How can a small helical protein hold on to a surface made mostly of loops, where nonpolar side chains lie among charges and exposed backbone groups? That is the problem at this site on a bacterial thioredoxin-like fold domain-containing protein: covering nonpolar surface is favorable, but any polar group that loses its water needs a new partner. All structures and binding effects here are computed rather than measured, and they may be mistaken.

Target sequence: MKVEFFSAECKLCNSTLELLTSAFPDLPITVHRQSECVDGSCCRLAASYGVRAVPSLVVDGKIVLVGRPSPSDIKALANALGYGG

Starting minibinder, 93 residues: PSRLERIVERYIRKMYEEFEEVMRSIKGSSLSLDERLLFIMEVVFRLNAEFFEEIKDESLEEERRAYKKYERRAKRLMVEYEEKVEEEWRRQN

This is the structural model for those sequences.
Amino acid sequence: MKVEFFSAECKLCNSTLELLTSAFPDLPITVHRQSECVDGSCCRLAASYGVRAVPSLVVDGKIVLVGRPSPSDIKALANALGYGG
Amino acid sequence: PSRLERIVERYIRKMYEEFEEVMRSIKGSSLSLDERLLFIMEVVFRLNAEFFEEIKDESLEEERRAYKKYERRAKRLMVEYEEKVEEEWRRQN
């Protein structure tokens, strides 16, 4: 299972990542930061998944979250990931 | 100014103009704060992609330098507009 997070390092993106890491502290998340994507590879990768906005969370190549999650979004994601079992 | 510097300036001006359009379109709307912020972030994502497409034929080193200049300025503008959206939201709520 590969979990990828796309970020412009804005307040919305940073707060979303904090929520995800607090809810899933042992979940490895590959973070693609726009400040580190100097050759456009992050943009091309995001586009290949169909990502059209940030923040976005992608699990095994499928978009599972766009924007900041609600508590119900977190619960749904936890169930889908087998977290809190 | 170099060709790449002109492209950077053009995309930063375009981002400002599109952010202003977003501000006008969301004013007085029933959209949540997060929905409003996502409109700003869609502009950021799309213009980043268009910028890379426009400079794709440059050498890798020139592409990297141009993107760093663009990204630093884009981030300042993005942060400014996040604050404007939040401020307007608080005035209405």
């Amino acid at each position: 299972m590969k979990v990828e997070f796309f970020s412009a390092e804005c307040k919305l993106c940073n707060s979303t990542l904090e929520l995800l890491t607090s809810a899933f502290p042992d979940l490895p998340i590959t973070v693609h930061r726009q400040s580190e994507c100097v050759d456009g590879s992050c943009c091309r990768l995001a586009a290949s998944y169909g990502v059209r906005a940030v923040p976005s969370l992608v699990v095994d190549g499928k978009i599972v979250l766009v924007g900041r999650p609600s508590p119900s979004d977190i619960k749904a994601l936890a169930n889908a990931l087998g977290y809190g079992g | 100014p170099s060709r790449l510097e002109r492209i950077v300036e053009r995309y930063i001006r375009k981002m400002y103009e599109e952010f202003e359009e977003v501000m006008r379109s969301i004013k007085g709307s029933s959209l949540s704060l997060d929905e409003r912020l996502l409109f700003i972030m869609e502009v950021v994502f799309r213009l980043n992609a268009e910028f890379f497409e426009e400079i794709k034929d440059e050498s890798l080193e020139e592409e990297r330098r141009a993107y760093k200049k663009y990204e630093r300025r884009a981030k300042r503008l993005m942060v400014e507009y996040e604050e404007k959206v939040e401020e307007e939201w608080r005035r209405q709520n």

The binder faces the target with its second and third helices. Each mutant is compared with the parent sequence, meaning the best design up to that point.

## Mutant 1: F45M

What happens when F45M replaces a rigid ring on binder helix 2 with a flexible chain?

Prediction: The modelled interaction gets much stronger. Phe45 lies against the target's Ala46, Val51, Arg52 and Ala53; methionine keeps the last three and trades Ala46 for Val54. The contacts are so similar that the gain may come from removing an awkwardly fitting ring. F45M joins the parent sequence.

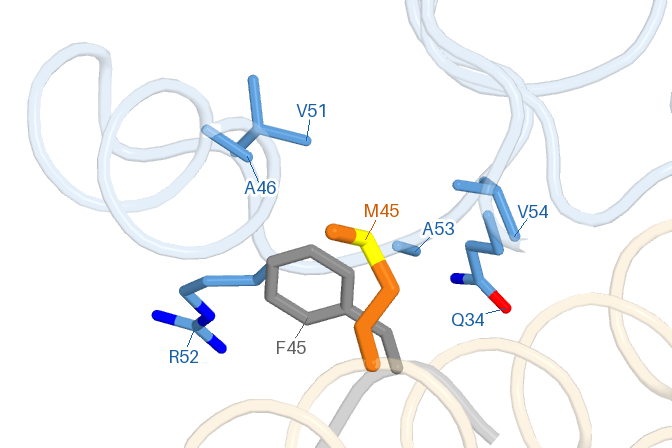
F45M, with the old side chain in gray, the new one in orange, and target residues including Ala46, Arg52 and Val54 in blue. In every panel, a dashed line is a polar contact in that particular model; the text goes by what most predictions agree on, which may be fewer bonds.

## Mutant 2: L38Y

How does the complex respond to L38Y, also on helix 2?

Prediction: Predicted affinity falls sharply. Leu38 rests against the target's Val66 and Gly67, whereas the tyrosine mutant cannot be placed reliably. A large ring plausibly does not fit so close to the target's backbone. Leucine stays.

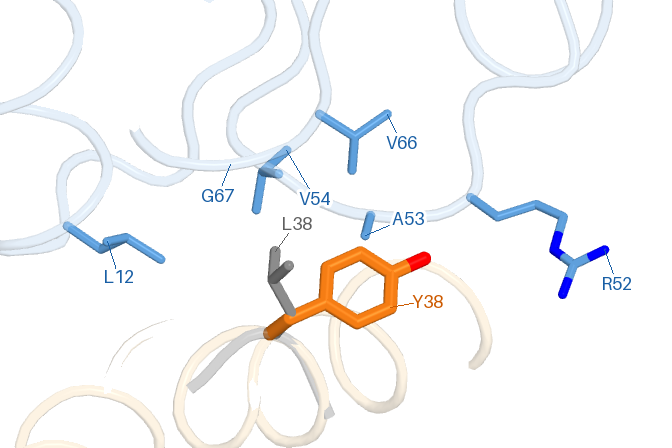
L38Y overlaid on the parent's pose, near target Leu12, Val66 and Gly67.

## Mutant 3: E42D

E42D shortens an acidic side chain on helix 2 by one carbon. What follows?

Prediction: Predicted binding is much weaker. Glu42 only grazes the target's Arg52 and Ala53. Aspartate grazes Arg52 alone, and binder Leu38 loses contact with target Val66. Reach toward the positive arginine may matter, though these small changes do not fully explain so large a loss. Glu42 is kept.

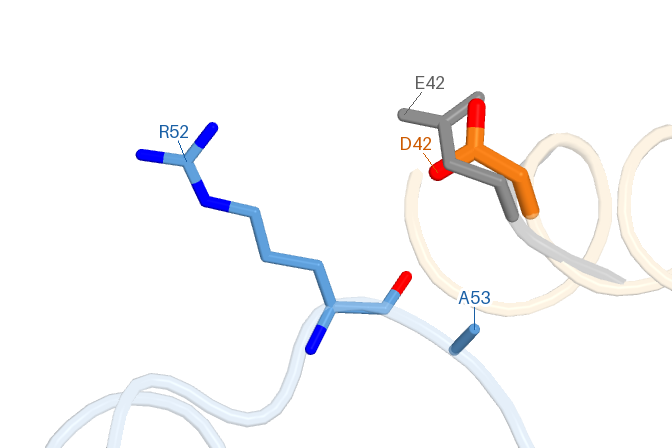
E42D beside target Arg52 and Ala53.

## Mutant 4: L37K

What is the effect of placing a positive charge on helix 2 with L37K?

Prediction: The substitution is predicted to destabilize the complex greatly. Leu37 makes a nonpolar contact with the target's Leu12, and no dependable arrangement emerges with lysine. A charged group is probably a poor partner for that hydrocarbon surface, so the parent sequence stands.

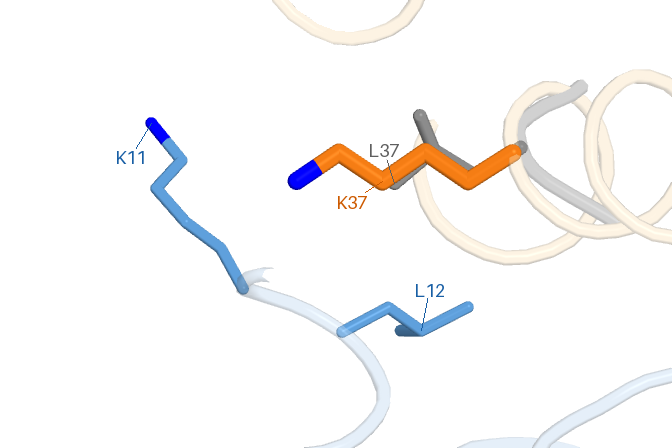
L37K superimposed on the parent's pose, with target Lys11 and Leu12.

## Mutant 5: M78Q

On helix 3, M78Q exchanges a thioether for an amide of similar length. How does it fare?

Prediction: The predicted effect is strongly negative. Met78 covers the target's Ala8 and Cys10, while the glutamine mutant's position is uncertain. These small, largely nonpolar side chains likely offer an amide little to replace its hydrogen bonds with water. Met78 remains.

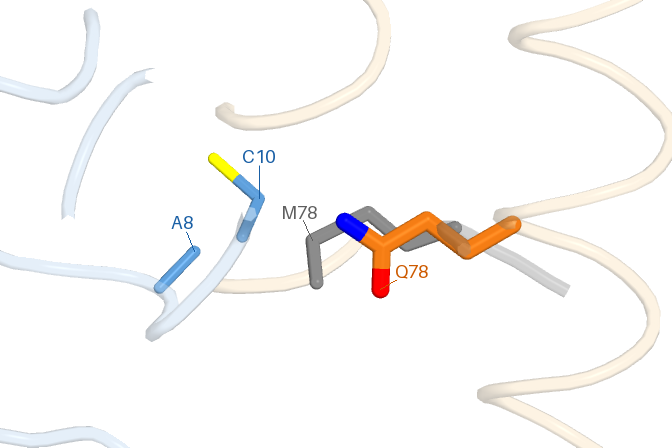
M78Q next to target Ala8 and Cys10.

## Mutant 6: E82M

What if E82M removes a negative charge from helix 3?

Prediction: The modelled interaction gets far weaker. Glu82 touches the target's Cys10 and Lys11 and hydrogen-bonds to the backbone of Lys11 and Leu12, where a carboxylate can accept bonds from NH groups. Methionine gives no trustworthy pose, presumably because it cannot replace those bonds, and is not carried forward.

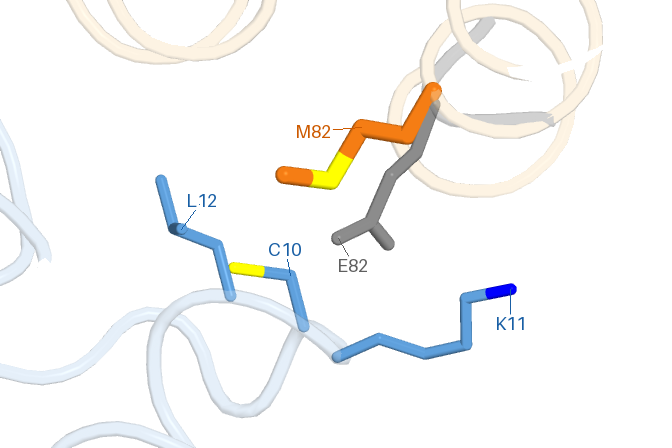
E82M laid onto the parent's pose, with target Cys10, Lys11 and Leu12.

## Mutant 7: E82D

E82D keeps that charge on a shorter side chain. What is the result?

Prediction: Predicted affinity falls steeply. The mutant has no well-defined placement to compare with Glu82's hold on the target backbone at Lys11 and Leu12. Together with E82M, this suggests that the position needs both a carboxylate and the length to deliver it. Glutamate stays.

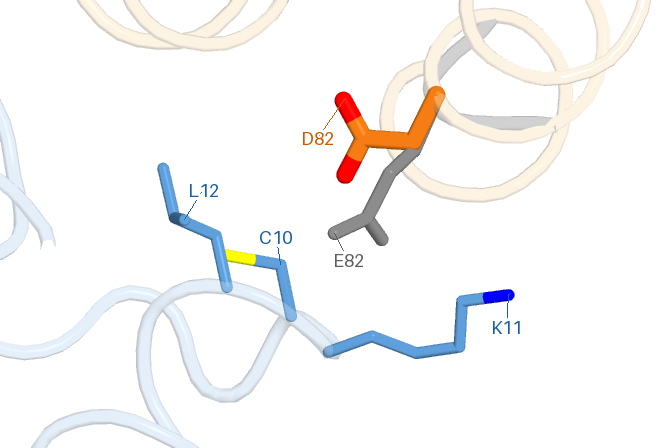
E82D overlaid on the parent's pose, beside target Cys10, Lys11 and Leu12.

## Mutant 8: E86D

One turn farther along helix 3, what does E86D do?

Prediction: Predicted binding is weaker. Glu86 forms a salt bridge with the target's Lys11, but aspartate makes no lasting contact with the target, apparently falling short of the lysine. The penalty is smaller than at position 82, and the parent sequence is unchanged.

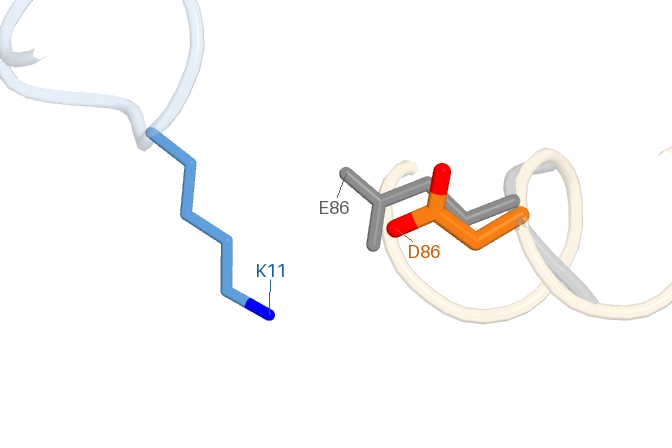
E86D with target Lys11.

## Mutant 9: M45S

How does a small polar side chain compare when M45S puts it on helix 2?

Prediction: Predicted affinity is about the same. Met45 lies along the target loop from Val51 to Val54, whereas serine just brushes Arg52, Ala53 and Val54. Methionine's packing therefore seems dispensable, which supports the idea that F45M helps by removing the ring. With no clear gain from serine, Met45 stays.

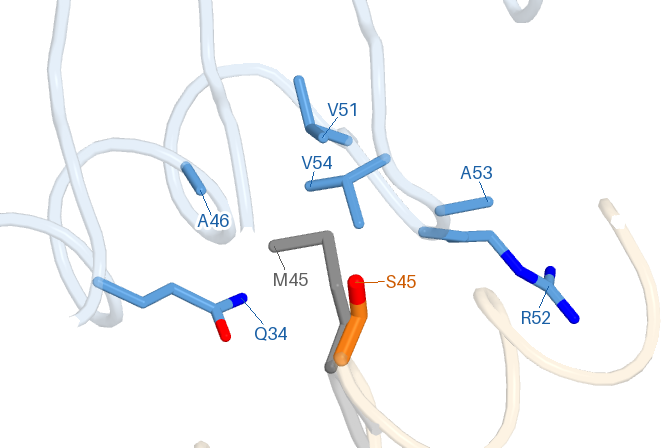
M45S among target residues including Val51, Arg52, Ala53 and Val54.

## Mutant 10: M41D

What comes of M41D, which introduces an acid in the middle of helix 2?

Prediction: This substitution is predicted to destabilize the complex severely. Met41 sits against the target's Cys10 and Val54, and the aspartate mutant finds no reliable orientation. A short, charged side chain would probably cover this nonpolar patch poorly while paying to shed its water. It is set aside.

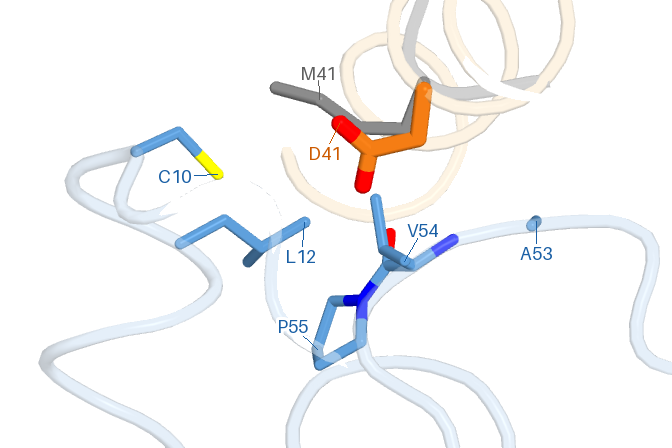
M41D superimposed on the parent's pose, near target Cys10, Leu12 and Val54.

## Mutant 11: M41F

What happens when M41F places a nonpolar ring at the same position?

Prediction: Predicted binding is far weaker. Phenylalanine might seem suited to methionine's partners, target Cys10 and Val54, yet the mutant's placement is too uncertain for contacts to explain the loss. Nonpolar character alone appears insufficient here, and the parent sequence holds.

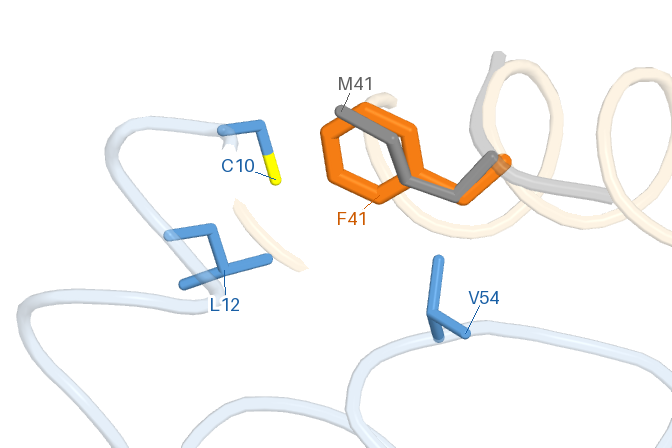
M41F with target Cys10, Leu12 and Val54.

## Mutant 12: M41Y

M41Y supplies a ring bearing a hydroxyl group. How does it compare with methionine?

Prediction: Predicted affinity rises. Tyr41 keeps the contacts with target Cys10 and Val54 and adds Leu12. Binder Asp34 and Leu38 also settle against Leu12, giving up their packing with target Arg68 and Val66, respectively. Binder Glu86 gains packing against target Lys11, and binder Glu71 is no longer near the like charge of target Glu9.

The contrast with phenylalanine points to the hydroxyl, although no hydrogen bond appears that would explain its role. M41Y enters the parent sequence.

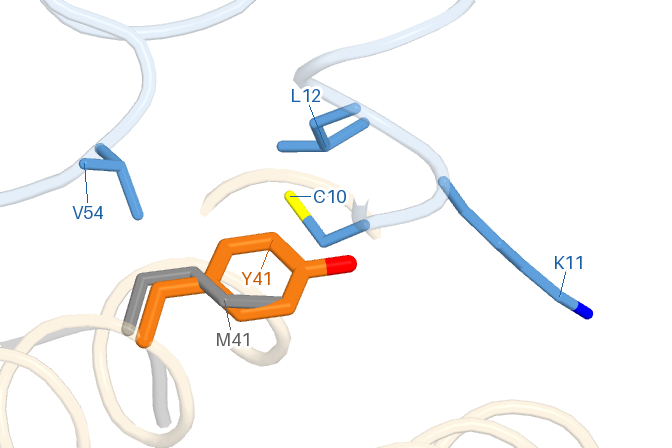
M41Y amid target Cys10, Lys11, Leu12 and Val54.

## Mutant 13: E82Y

With Tyr41 in place, what does E82Y do on helix 3?

Prediction: The modelled interaction gets much weaker. In this parent, Glu82 touches the target's Lys11 and hydrogen-bonds to its backbone; tyrosine yields no credible pose. A bulky, neutral phenol probably cannot reproduce the carboxylate's geometry, in keeping with both earlier substitutions here. Glu82 is retained.

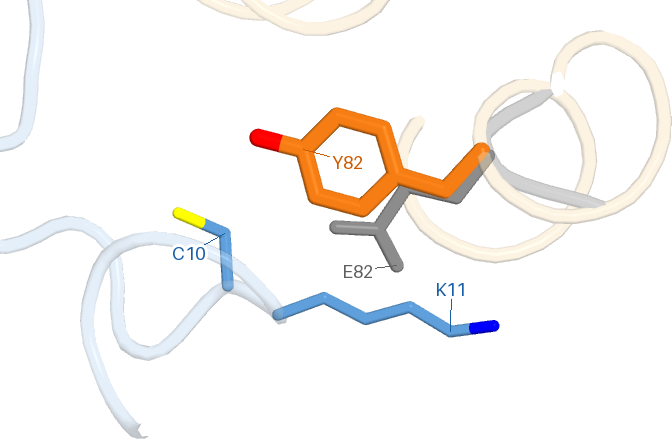
E82Y laid onto the parent's pose, next to target Cys10 and Lys11.

## Mutant 14: E63Y

What is the outcome of E63Y, toward the start of helix 3?

Prediction: The predicted effect is negative. Glu63 only skims the target's Val38 and Asp39, while tyrosine leans on Asp39 and hydrogen-bonds to the backbone of Asp39 and Gly40. However, binder Phe52 loses target Val38 and Asp39 as it gains Cys37. Disturbing that packing may cost more than the new bonds repay. Glu63 stays.

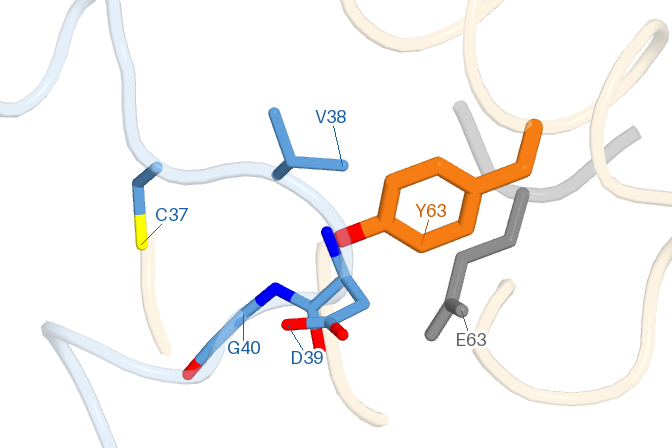
E63Y beside target Cys37, Val38, Asp39 and Gly40.

## Mutant 15: E71W

E71W swaps an acid on helix 3 for a broad indole ring. What changes?

Prediction: Predicted binding is stronger. Glu71 touches only Ser35 on the target, whereas tryptophan spans Ala8, Gln34 and Ser35. Elsewhere, binder Met45 trades target Val51 and Arg52 for Gln34, binder Phe52 and Leu60 gain target Cys37 and Asp39 respectively, and binder Tyr67 loses target Val38. The ring's wider coverage of the loops is a likely source of the gain. E71W is carried forward.

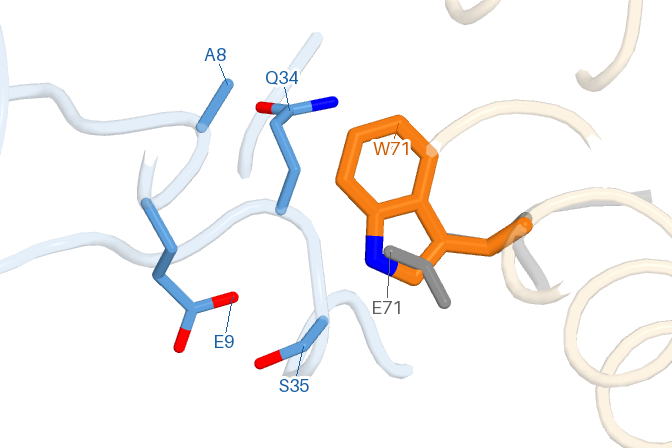
E71W with target Ala8, Glu9, Gln34 and Ser35.

## Mutant 16: L38W

How does the same ring fare on helix 2, as L38W?

Prediction: Predicted affinity falls a long way. Leu38 now contacts the target's Leu12 and Gly67; tryptophan meets Ala53 and Val66 instead. Binder Met45 regains target Arg52, but binder Asp34 and Leu37 both lose Leu12. As with L38Y, an aromatic side chain seems too bulky, here perhaps prying the helix away from Leu12. Leu38 remains.

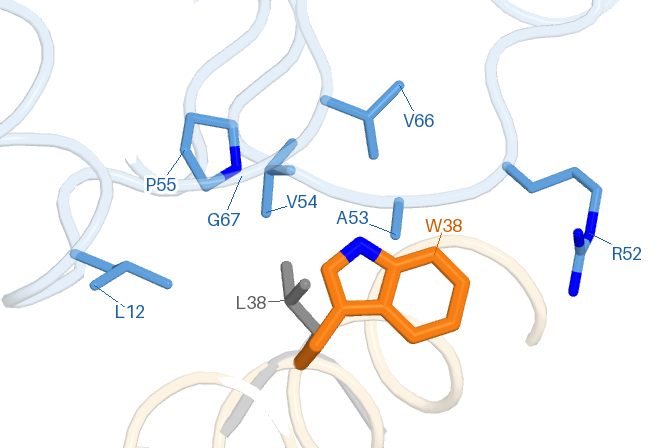
L38W among target residues including Leu12, Ala53, Val66 and Gly67.

## Mutant 17: Y41N

What results when Y41N replaces the phenol on helix 2 with a small amide?

Prediction: The modelled interaction gets far weaker. Asparagine touches the target's Val54 and hydrogen-bonds to its backbone, but lacks tyrosine's contacts with Cys10 and Leu12. Although binder Met78 gains target Ala8, binder Leu37 loses Leu12, and binder Glu82 loses its hydrogen bond and packing with target Lys11. One new bond apparently cannot offset these losses, so Tyr41 stays.

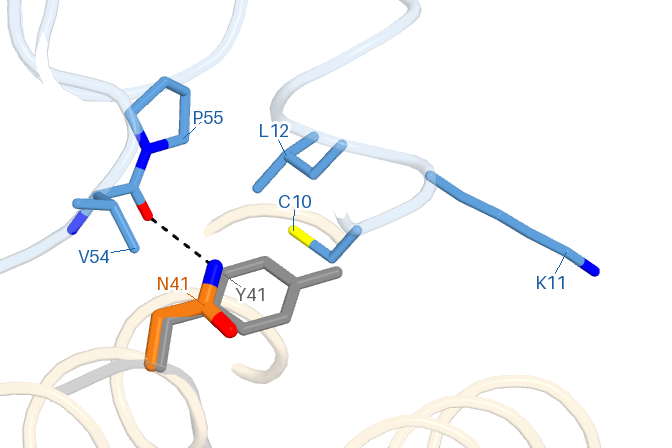
Y41N near target Cys10, Lys11, Leu12 and Val54.

## What the predictions favor

The best design overall combines F45M, M41Y and E71W. Its interface is modelled with confidence, and its predicted binding is much stronger than that of the starting design.

Final sequence: PSRLERIVERYIRKMYEEFEEVMRSIKGSSLSLDERLLFIYEVVMRLNAEFFEEIKDESLEEERRAYKKYWRRAKRLMVEYEEKVEEEWRRQN

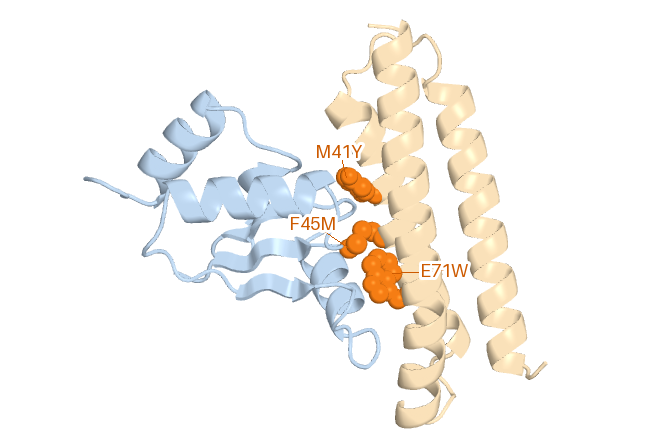
The whole final complex, with the target in pale blue, the binder in pale orange and the side chains changed by F45M, M41Y and E71W as orange spheres.

On binder helix 2, the predictions favor close coverage of the target's Cys10, Leu12 and Val54, with tyrosine at position 41 and leucines at 37 and 38. Position 45 accepts methionine or serine in preference to phenylalanine. Position 42 favors glutamate, which forms a salt bridge with target Arg52 in the final model.

On helix 3, they favor tryptophan at 71 across target Ala8, Gln34 and Ser35, and methionine at 78 against Cys10. Full-length glutamates at 82 and 86 engage target Lys11, the first through its backbone and the second through its charge.

The predictions argue against shortening any of these three glutamates, replacing Glu82 with methionine or tyrosine, or putting lysine at 37, large rings at 38 or glutamine at 78. Position 41 disfavors both phenylalanine and short polar side chains. They also advise against accepting a new hydrogen bond at the expense of existing packing, as with tyrosine at 63 or asparagine at 41.